# A minibinder and its transposase target

The target is a transposase IS204/IS1001/IS1096/IS1165 zinc-finger domain-containing protein from Candidatus Competibacteraceae, possibly just one domain of it.

Target sequence: MTENEVFEMILGIKEIQVDRVDWQDQSLHIHCSSIFEETLCPHCLKKRQVVNQTYERSFRDLPIAGKEVYVHLNQRQFYCPDCDRYFNESFSFVDPKRTMTRRYERYVYECCKASTIQKISAQEVNAH

Starting minibinder: NLEAYLFIGFFAVFQASGGYYSKNPEAVMKEVAEALKLSKKDYEEMKKIVKDKKKRKKAIEKAKKLFKKLGLDELVPEIEKLA

A model of the two together, with the target as the first chain:
């Protein structure tokens, strides 16, 4: 078992592999790549493999050992000849155009919800 | 070394949840089994290790040694929390 395999388990993202992990003082940077050559066109649902260009993406994820975690990978733009359109691949772990993973967004939401509940409980005690 | 891998798997599953306090122990073991691709035989061995305090402690020490071997020394305190 390697360091990369440990972080692959922590991420739990089936369409990616971990290539390198960079440890910084306050942050952890996990560099990933896609393991599948093909993706489905969102309009016609046919498999496409012609990559037009790539974009470097960085996504904030759940903290590990008190460090801020960033997942880095290249998002591929594909061409669909039947639709005559370009489209960006989607990822299972993040909503379109977001810079935070779904699980990190949920984590933040739960933290905010907990703070609100504490404020409401304090008001109820005072109103007694 | 199944024992060490089990507790690395437990760490990974708990880390992915963002909060460990309300998870059903059986559900956690199933997630670990899936993450490590355990056979039915290894799943049953995991259950025996988790139930036995001495086996858990020994397995955690093996996982800590594996983390140090992998250069993951900063994660060793996190594995200790699984005791």
């Amino acid at each position: 078992m390697t360091e990369n395999e440990v972080f692959e388990m922590i991420l739990g993202i089936k369409e990616i592999q971990v290539d390198r992990v960079d440890w910084q003082d306050q942050s952890l940077h996990i560099h990933c790549s896609s393991i599948f050559e093909e993706t489905l066109c969102p309009h016609c649902l046919k498999k496409r493999q012609v990559v037009n260009q790539t974009y470097e993406r960085s996504f904030r994820d759940l903290p590990i050992a008190g460090k801020e975690v960033y997942v880095h990978l290249n998002q591929r733009q594909f061409y669909c000849p039947d639709c005559d359109r370009y489209f960006n691949e989607s990822f299972s772990f993040v909503d379109p155009k977001r810079t935070m993973t779904r699980r990190y967004e949920r984590y933040v939401y739960e933290c905010c919800k907990a703070s609100t509940i504490q404020k409401i409980s304090a008001q109820e005690v005072n109103a007694h | 070394n199944l024992e060490a891998y089990l507790f690395i798997g437990f760490f990974a599953v708990f880390q992915a949840s963002g909060g460990y306090y309300s998870k059903n122990p059986e559900a956690v073991m199933k997630e670990v089994a899936e993450a490590l691709k355990l056979s039915k035989k290894d799943y049953e061995e995991m259950k025996k290790i988790v139930k036995d305090k001495k086996k858990r402690k020994k397995a955690i020490e093996k996982a800590k040694k594996l983390f140090k071997k992998l250069g993951l020394d900063e994660l060793v305190p996190e594995i200790e929390k699984l005791a």

All structures and outcomes here come from computed predictions rather than measurements.

## Helix 1, the following loop and the target's Leu62–Ile64

In round 1, Q15H+Y20F+L70I appears, by prediction, to boost binding. The binder's Gln15, in helix 1, touches the target's Ile64 and hydrogen-bonds to the Pro63 backbone. His15 gives up that bond but lies against Ile10, Leu62 and Ile64, a nonpolar patch that plausibly suits its flat ring. In the binder's loop, Phe20 reaches the target's Tyr107 and Glu110, where Tyr20 has no lasting contact. Binder Ile70 keeps target Thr2, while binder Leu66 takes over at Met1. No mutation can be credited alone, and all three carry forward.

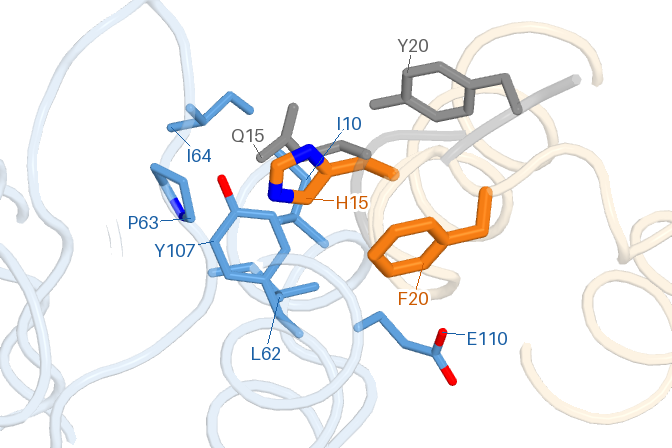
Q15H and Y20F near target Ile10, Leu62, Ile64, Tyr107 and Glu110, with old side chains gray, new ones orange and target residues blue. Throughout, dashed lines are the polar contacts of just the one model drawn; only those that persist from model to model count as bonds in the text.

Round 2 tests G18L+F20N+E74W, classified as strongly affinity-reducing in the model. The binder docks differently: its Leu18 meets the target's Met1 and Met9, far from the Leu62 and Tyr107 that Gly18 grazes. Small, polar Asn20 loses the contacts of Phe20. Trp74 only brushes target Gly12, whereas Glu74 touches Trp23 and forms a salt bridge with Lys67. The round 1 design stays.

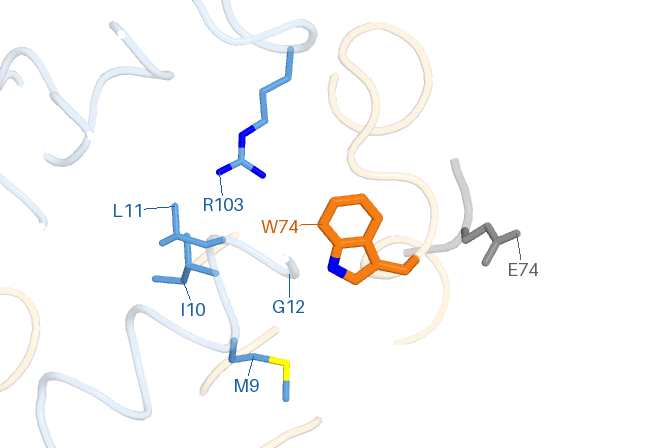
E74W near target Met9, Ile10 and Gly12, with the old binder overlaid on the new pose.

In round 3, following H15F+L72P+L75Q, the predicted complex is far less stable. No reliable binding arrangement emerges. In helix 5, the binder's Leu72 normally covers the target's Glu3, Val6 and Trp23, and Leu75 covers Trp23 and Ile64. Proline may distort that helix, and glutamine brings a polar group to a greasy surface. The effect of Phe15 cannot be separated out.

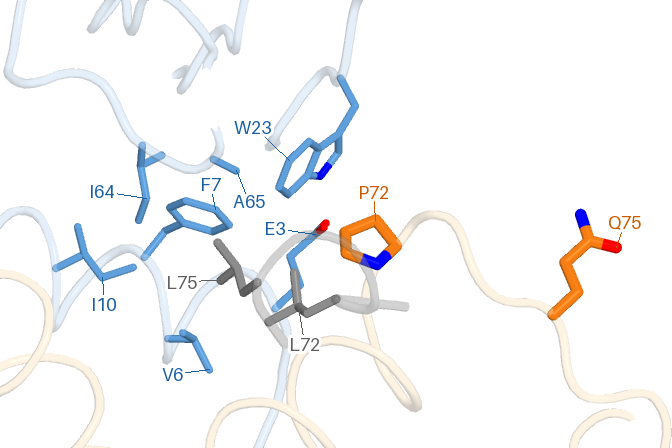
L75Q and L72P overlaid on the earlier pose, near target Val6, Trp23 and Ile64.

## Helix 5 and the target's Val6, Phe7 and Trp23

In round 4, Y5F+S39N+E74L+V76I is predicted to leave the binder holding the target more tightly. Binder Leu74 sacrifices the salt bridge to target Lys67 but stays on Trp23, whose indole ring may prefer a hydrocarbon neighbor. Binder Glu78 gains a hydrogen bond to the target's Ala65 backbone. Phe5 touches target Met1 as Tyr5 does, and binder positions 39 and 76 make no steady contact either way. All four mutations join the best design so far.

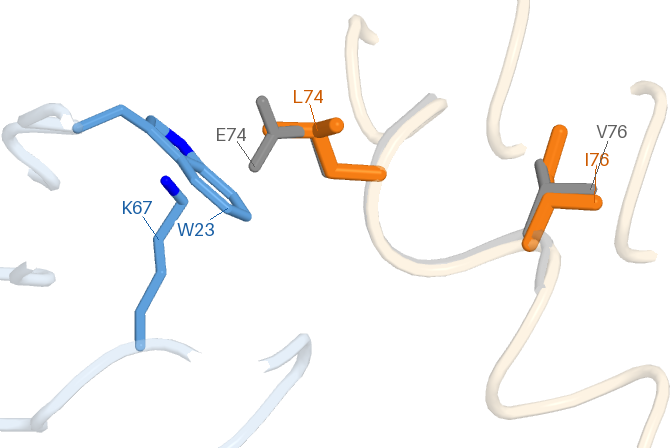
E74L and V76I, with target Trp23 and Lys67.

In round 5, F11L+L36I+L72P+L75V appears to compromise predicted binding severely. The model cannot place this binder with confidence. Proline again replaces Leu72, which rests on the target's Glu3, Val6 and Phe7. Smaller residues at binder positions 11 and 75 may cover target Ile64 less well, and Ile36 reshapes a helix 2 side chain that touches target Met9.

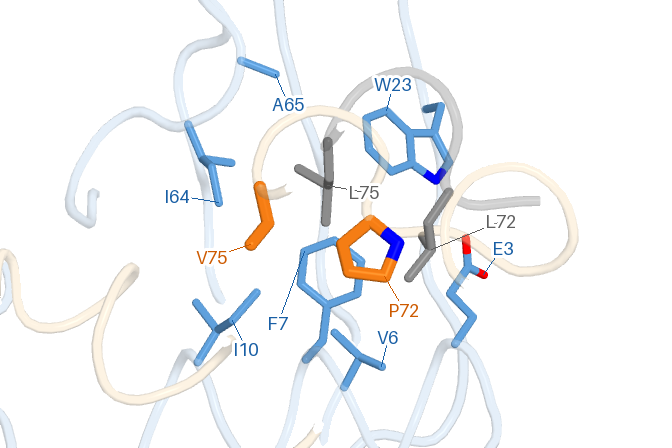
L72P and L75V overlaid on the earlier pose, near target Val6, Phe7, Trp23 and Ile64.

Round 6 brings F67L+L72M+L75I+E78D, with a computed classification of strongly affinity-reducing. The binder's Met72 preserves the contacts of Leu72, and Asp78 keeps the bond to the target's Ala65 backbone. But Leu67 misses target Val6, which Phe67 reaches, and Ile75 loses Trp23. Binder Phe20 also leaves Tyr107 and Glu110, and Ile8 leaves Met9. Conservative substitutions can evidently add up to a considerable loss of packing.

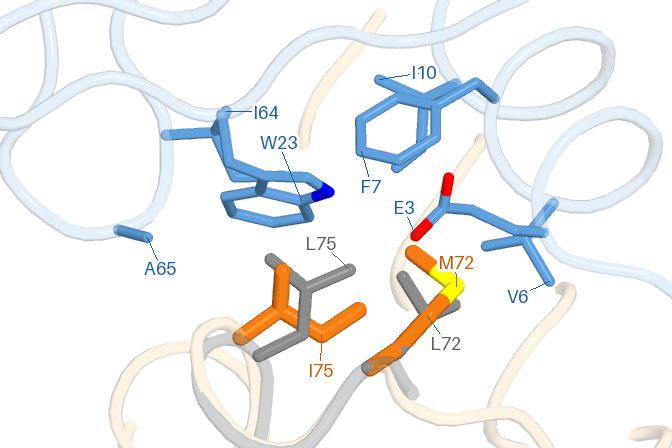
L72M and L75I near target Val6, Phe7, Trp23 and Ile64.

In round 7, after F5Y+F11K+L66V+L72V, the modelled complex is much less stable. Its geometry is uncertain, so only the old contacts guide us. Lys11 puts a charge where the binder's Phe11 meets the target's Ile10 and Ile64. The shorter valines may fall short of target Met1 and of the surface around Val6.

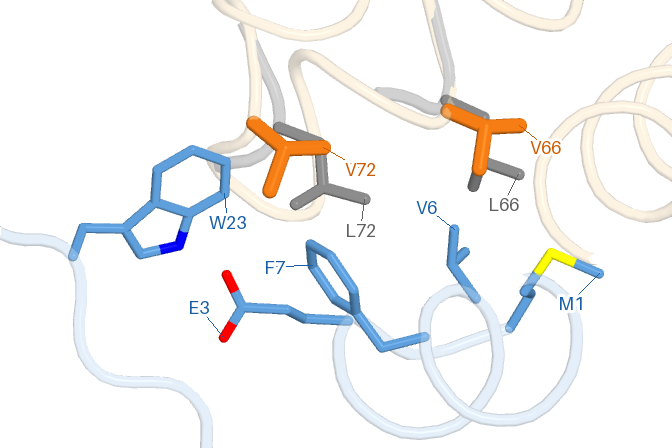
L72V and L66V overlaid on the earlier pose, near target Met1, Val6 and Phe7.

## Helices 1 and 4 and the target's N-terminal region

In round 8, H15L+A16Q+I70V is expected to leave binding much weaker. Gln16 hydrogen-bonds to the backbone of target Met9 and Ile10, where Ala16 merely grazes Leu62 and Arg103. Val70 adds target Glu3 to Thr2. However, Leu15 touches Ile10 instead of Ile64, binder Leu75 also loses Ile64, and binder Glu78 loses its bond to Ala65. The new contacts seem not to repay the loosened hold on this target loop.

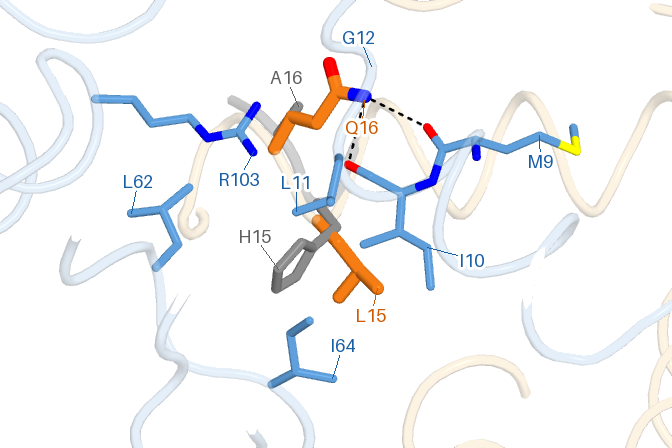
A16Q and H15L near target Met9, Ile10, Leu62 and Ile64.

In round 9, H15Q+I70L+E78A appears to lower predicted affinity sharply. No dependable pose is found. Two mutations restore starting residues, at positions facing the target's Ile64 and Thr2. The third removes the binder's Glu78 side chain from target Ala65. Since the starting design docks with Gln15 and Leu70, Ala78 is a reasonable suspect, though it is not tested alone.

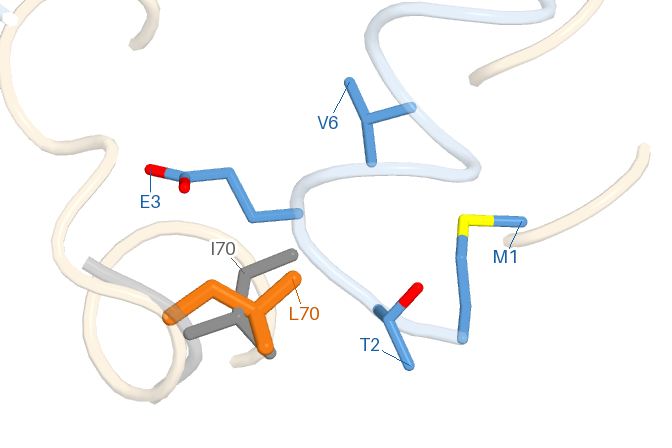
I70L near target Met1, Thr2, Glu3 and Val6.

Round 10 tries F5I+L66M+L72H, which the model classes as strongly affinity-reducing. The binder has no convincing placement. Its Phe5 and Leu66, both touching target Met1, change shape, while Leu72 gives way to a more polar ring that may fit poorly against target Val6 and Phe7. The round 4 design remains the best so far.

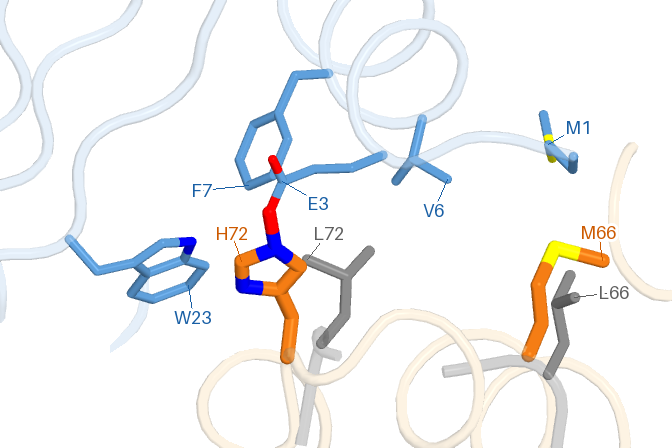
L72H and L66M overlaid on the earlier pose, near target Met1, Val6 and Phe7.

In round 11, following F10I+P25K+E61A, the predicted complex is more stable. None of these binder positions, in helices 1, 2 and 4, steadily touches the target before or after. Binder Ala12 even loses its packing on target Met9 and Ile10, and Leu72 loses Phe7. The contacts do not explain the gain, although an effect on the binder's own fold is possible. All three mutations carry forward.

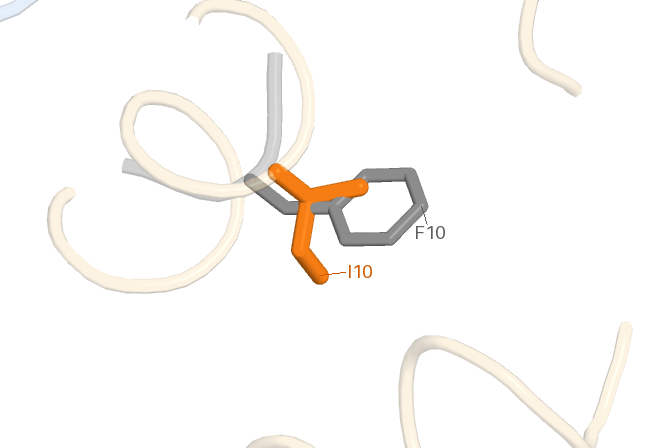
F10I, with no target residue close enough to be drawn.

## The binder face against the target's Ile10 and Ile64

In round 12, F11Y+I70Q+E78G is predicted to leave the binder attached far less tightly. The model settles on no trustworthy pose. Tyr11 adds a hydroxyl beside the target's nonpolar Ile10 and Ile64, and Gln70 replaces a hydrophobic contact with Thr2. Gly78 removes the side chain that holds Ile64 and Ala65, and may also loosen helix 5.

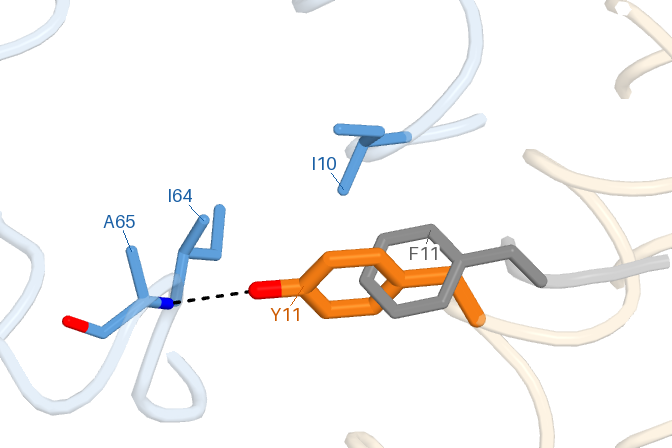
F11Y near target Ile10, Ile64 and Ala65.

In round 13, F11M+A12M+H15M+A16E appears, by prediction, to impair binding greatly. Again the docking is unresolved. Flexible methionines replace the binder's two rings on target Ile10 and Ile64, and larger side chains replace two alanines that only skim the target. Lost shape complementarity and crowding are both plausible causes.

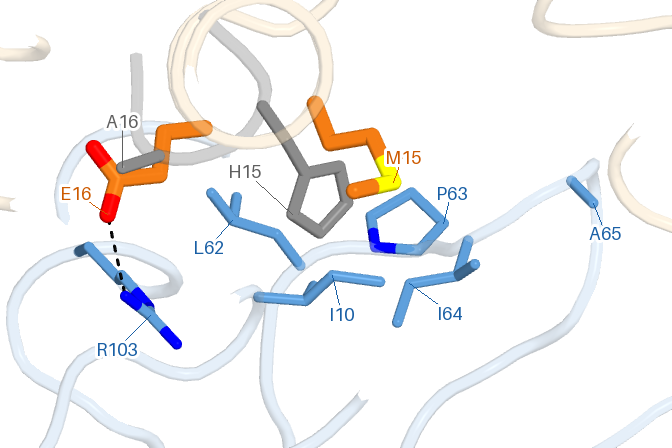
H15M and A16E near target Ile10, Leu62, Ile64 and Arg103.

Round 14 tests F11P+H15Q+F20Y+L75F, computed to be strongly affinity-reducing. No pose is assigned with confidence. Pro11 removes a ring from target Ile10 and Ile64 and probably disrupts helix 1. Gln15 and Tyr20 undo two mutations from round 1, while Phe75 adds bulk where Leu75 fits against target Trp23 and Ile64.

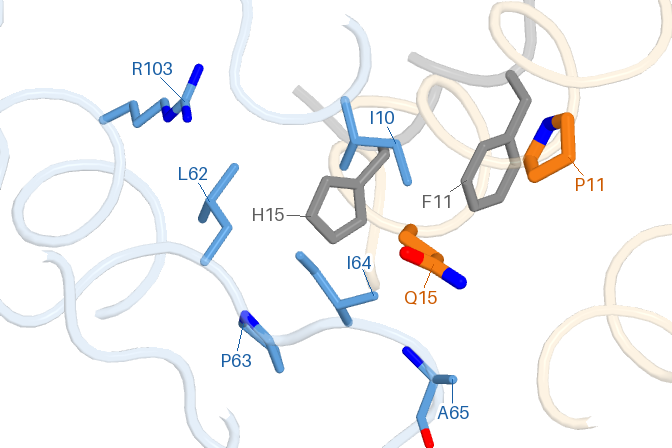
H15Q and F11P near target Ile10, Leu62, Pro63 and Ile64.

## The target's Met9 and its Leu62–Lys67 loop

In round 15, with F5V+A16Y+L36W, the modelled complex is far less stable. The binder's Trp36 touches target Met9 just as Leu36 does, but Val5 loses the contact Phe5 now makes there. Tyr16 only brushes target Leu62. Meanwhile binder Phe11, His15 and Leu75 all lose Ile64, suggesting that the added bulk eases the binder off the loop.

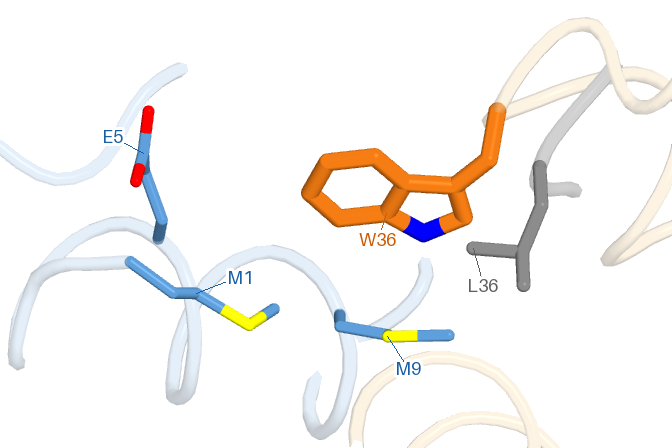
L36W near target Met1, Glu5 and Met9, with the old binder overlaid on the new pose.

In round 16, A16S+L74M+E78R is expected to make binding much looser. Binder Met74 stays on target Trp23, and Arg78 keeps the Ala65 backbone bond but loses Ile64. The pose shifts, with Ser16 grazing Ala65 and Gly66 instead of Leu62 and Arg103. The binder's Leu6 and Ile10 move into contact, while its Phe5 and Ile8 lose their hold on the target's methionines. Helix 1 apparently sits less well this way.

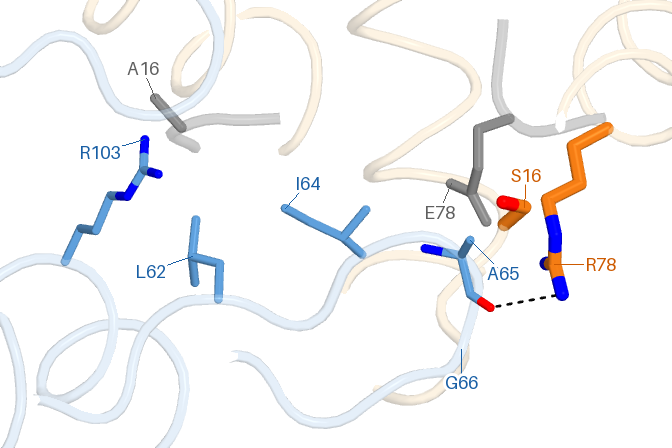
E78R and A16S near target Leu62, Ile64, Ala65 and Gly66.

In round 17, F5L+F20N+L74F+E78D appears to compromise predicted binding heavily. There are gains: binder Phe74 spreads across target Phe7, Trp23, Leu28, Ala65 and Lys67, Leu5 adds Met1, and His15 bonds to the Pro63 backbone. Yet Asn20 again abandons Tyr107 and Glu110, and Asp78 loses the Ala65 bond. Asp78 and Phe11 both leave Ile64, and Leu75 leaves Trp23. A broader contact at one position seems not to offset losses across the interface.

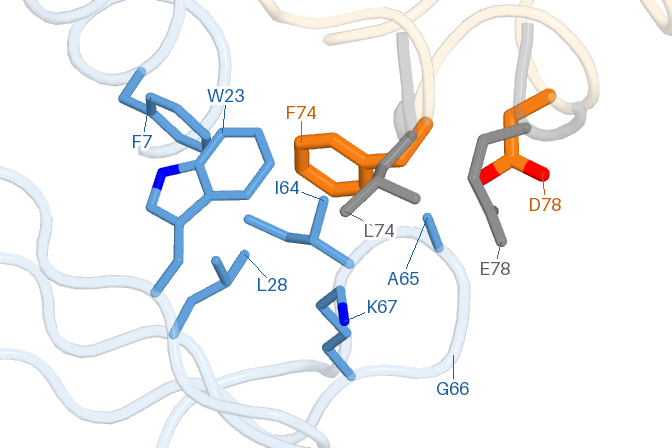
L74F and E78D near target Phe7, Trp23, Leu28, Ala65 and Lys67.

Round 18 tries F11Y+H15F+A16Y, predicted to be strongly affinity-reducing. The model offers no secure pose. All three binder side chains grow beside the target's Ile10, Leu62 and Ile64, which may have too little room for them.

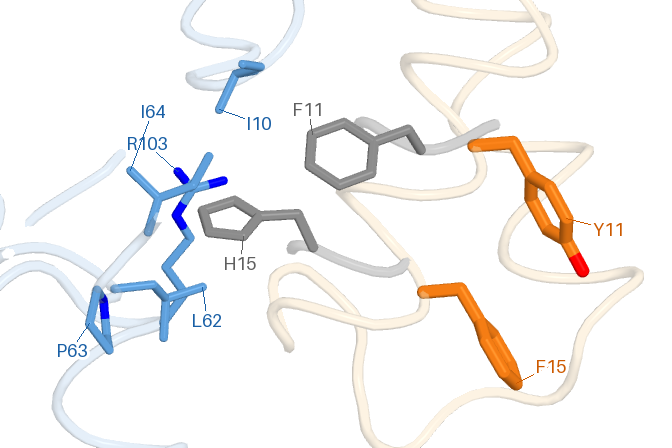
H15F and F11Y overlaid on the earlier pose, near target Ile10, Leu62 and Ile64.

## What the target wants from a binder

The best design overall comes from round 11 and includes the mutations of rounds 1 and 4. It is predicted to bind far better than the start, with a confidently modelled interface.

Final minibinder: NLEAFLFIGIFAVFHASGGFYSKNKEAVMKEVAEALKLNKKDYEEMKKIVKDKKKRKKAIAKAKKLFKKIGLDLLIPEIEKLA

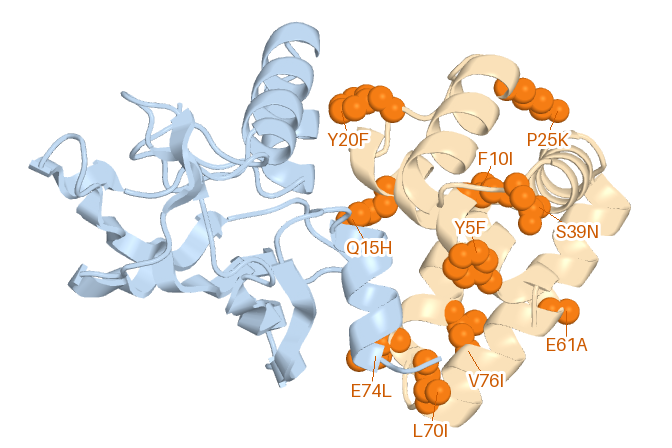
The final complex, with the target pale blue, the binder pale orange and side chains that differ from the start as orange spheres.

The predictions favor a mostly hydrophobic binder face with closely fitted side chains. The target's Ile64 is central, surrounded by binder Phe11, His15, Leu75 and Glu78. Rings suit positions 11 and 15, which also cover target Ile10, while the long glutamate at 78 both packs and bonds to the Ala65 backbone. Leucines at binder positions 72, 74 and 75 cover target Trp23, and the salt bridge to Lys67 appears dispensable.

Along the target's N-terminal region, the predictions favor nonpolar partners: binder Phe5, Ile8 and Leu36 for Met9, Ile8 and Leu66 for Met1, Ile70 for Thr2, and Phe67 and Leu72 for Val6. The binder's Phe20 extends the interface to Tyr107 and Glu110.

They disfavor proline within the contacting helices, charged or amide side chains at binder positions 11, 20 and 75, anything larger than alanine at 16, and replacement of Leu72 or Glu78. Because mutations always come in groups here, each of these preferences is an inference from combinations.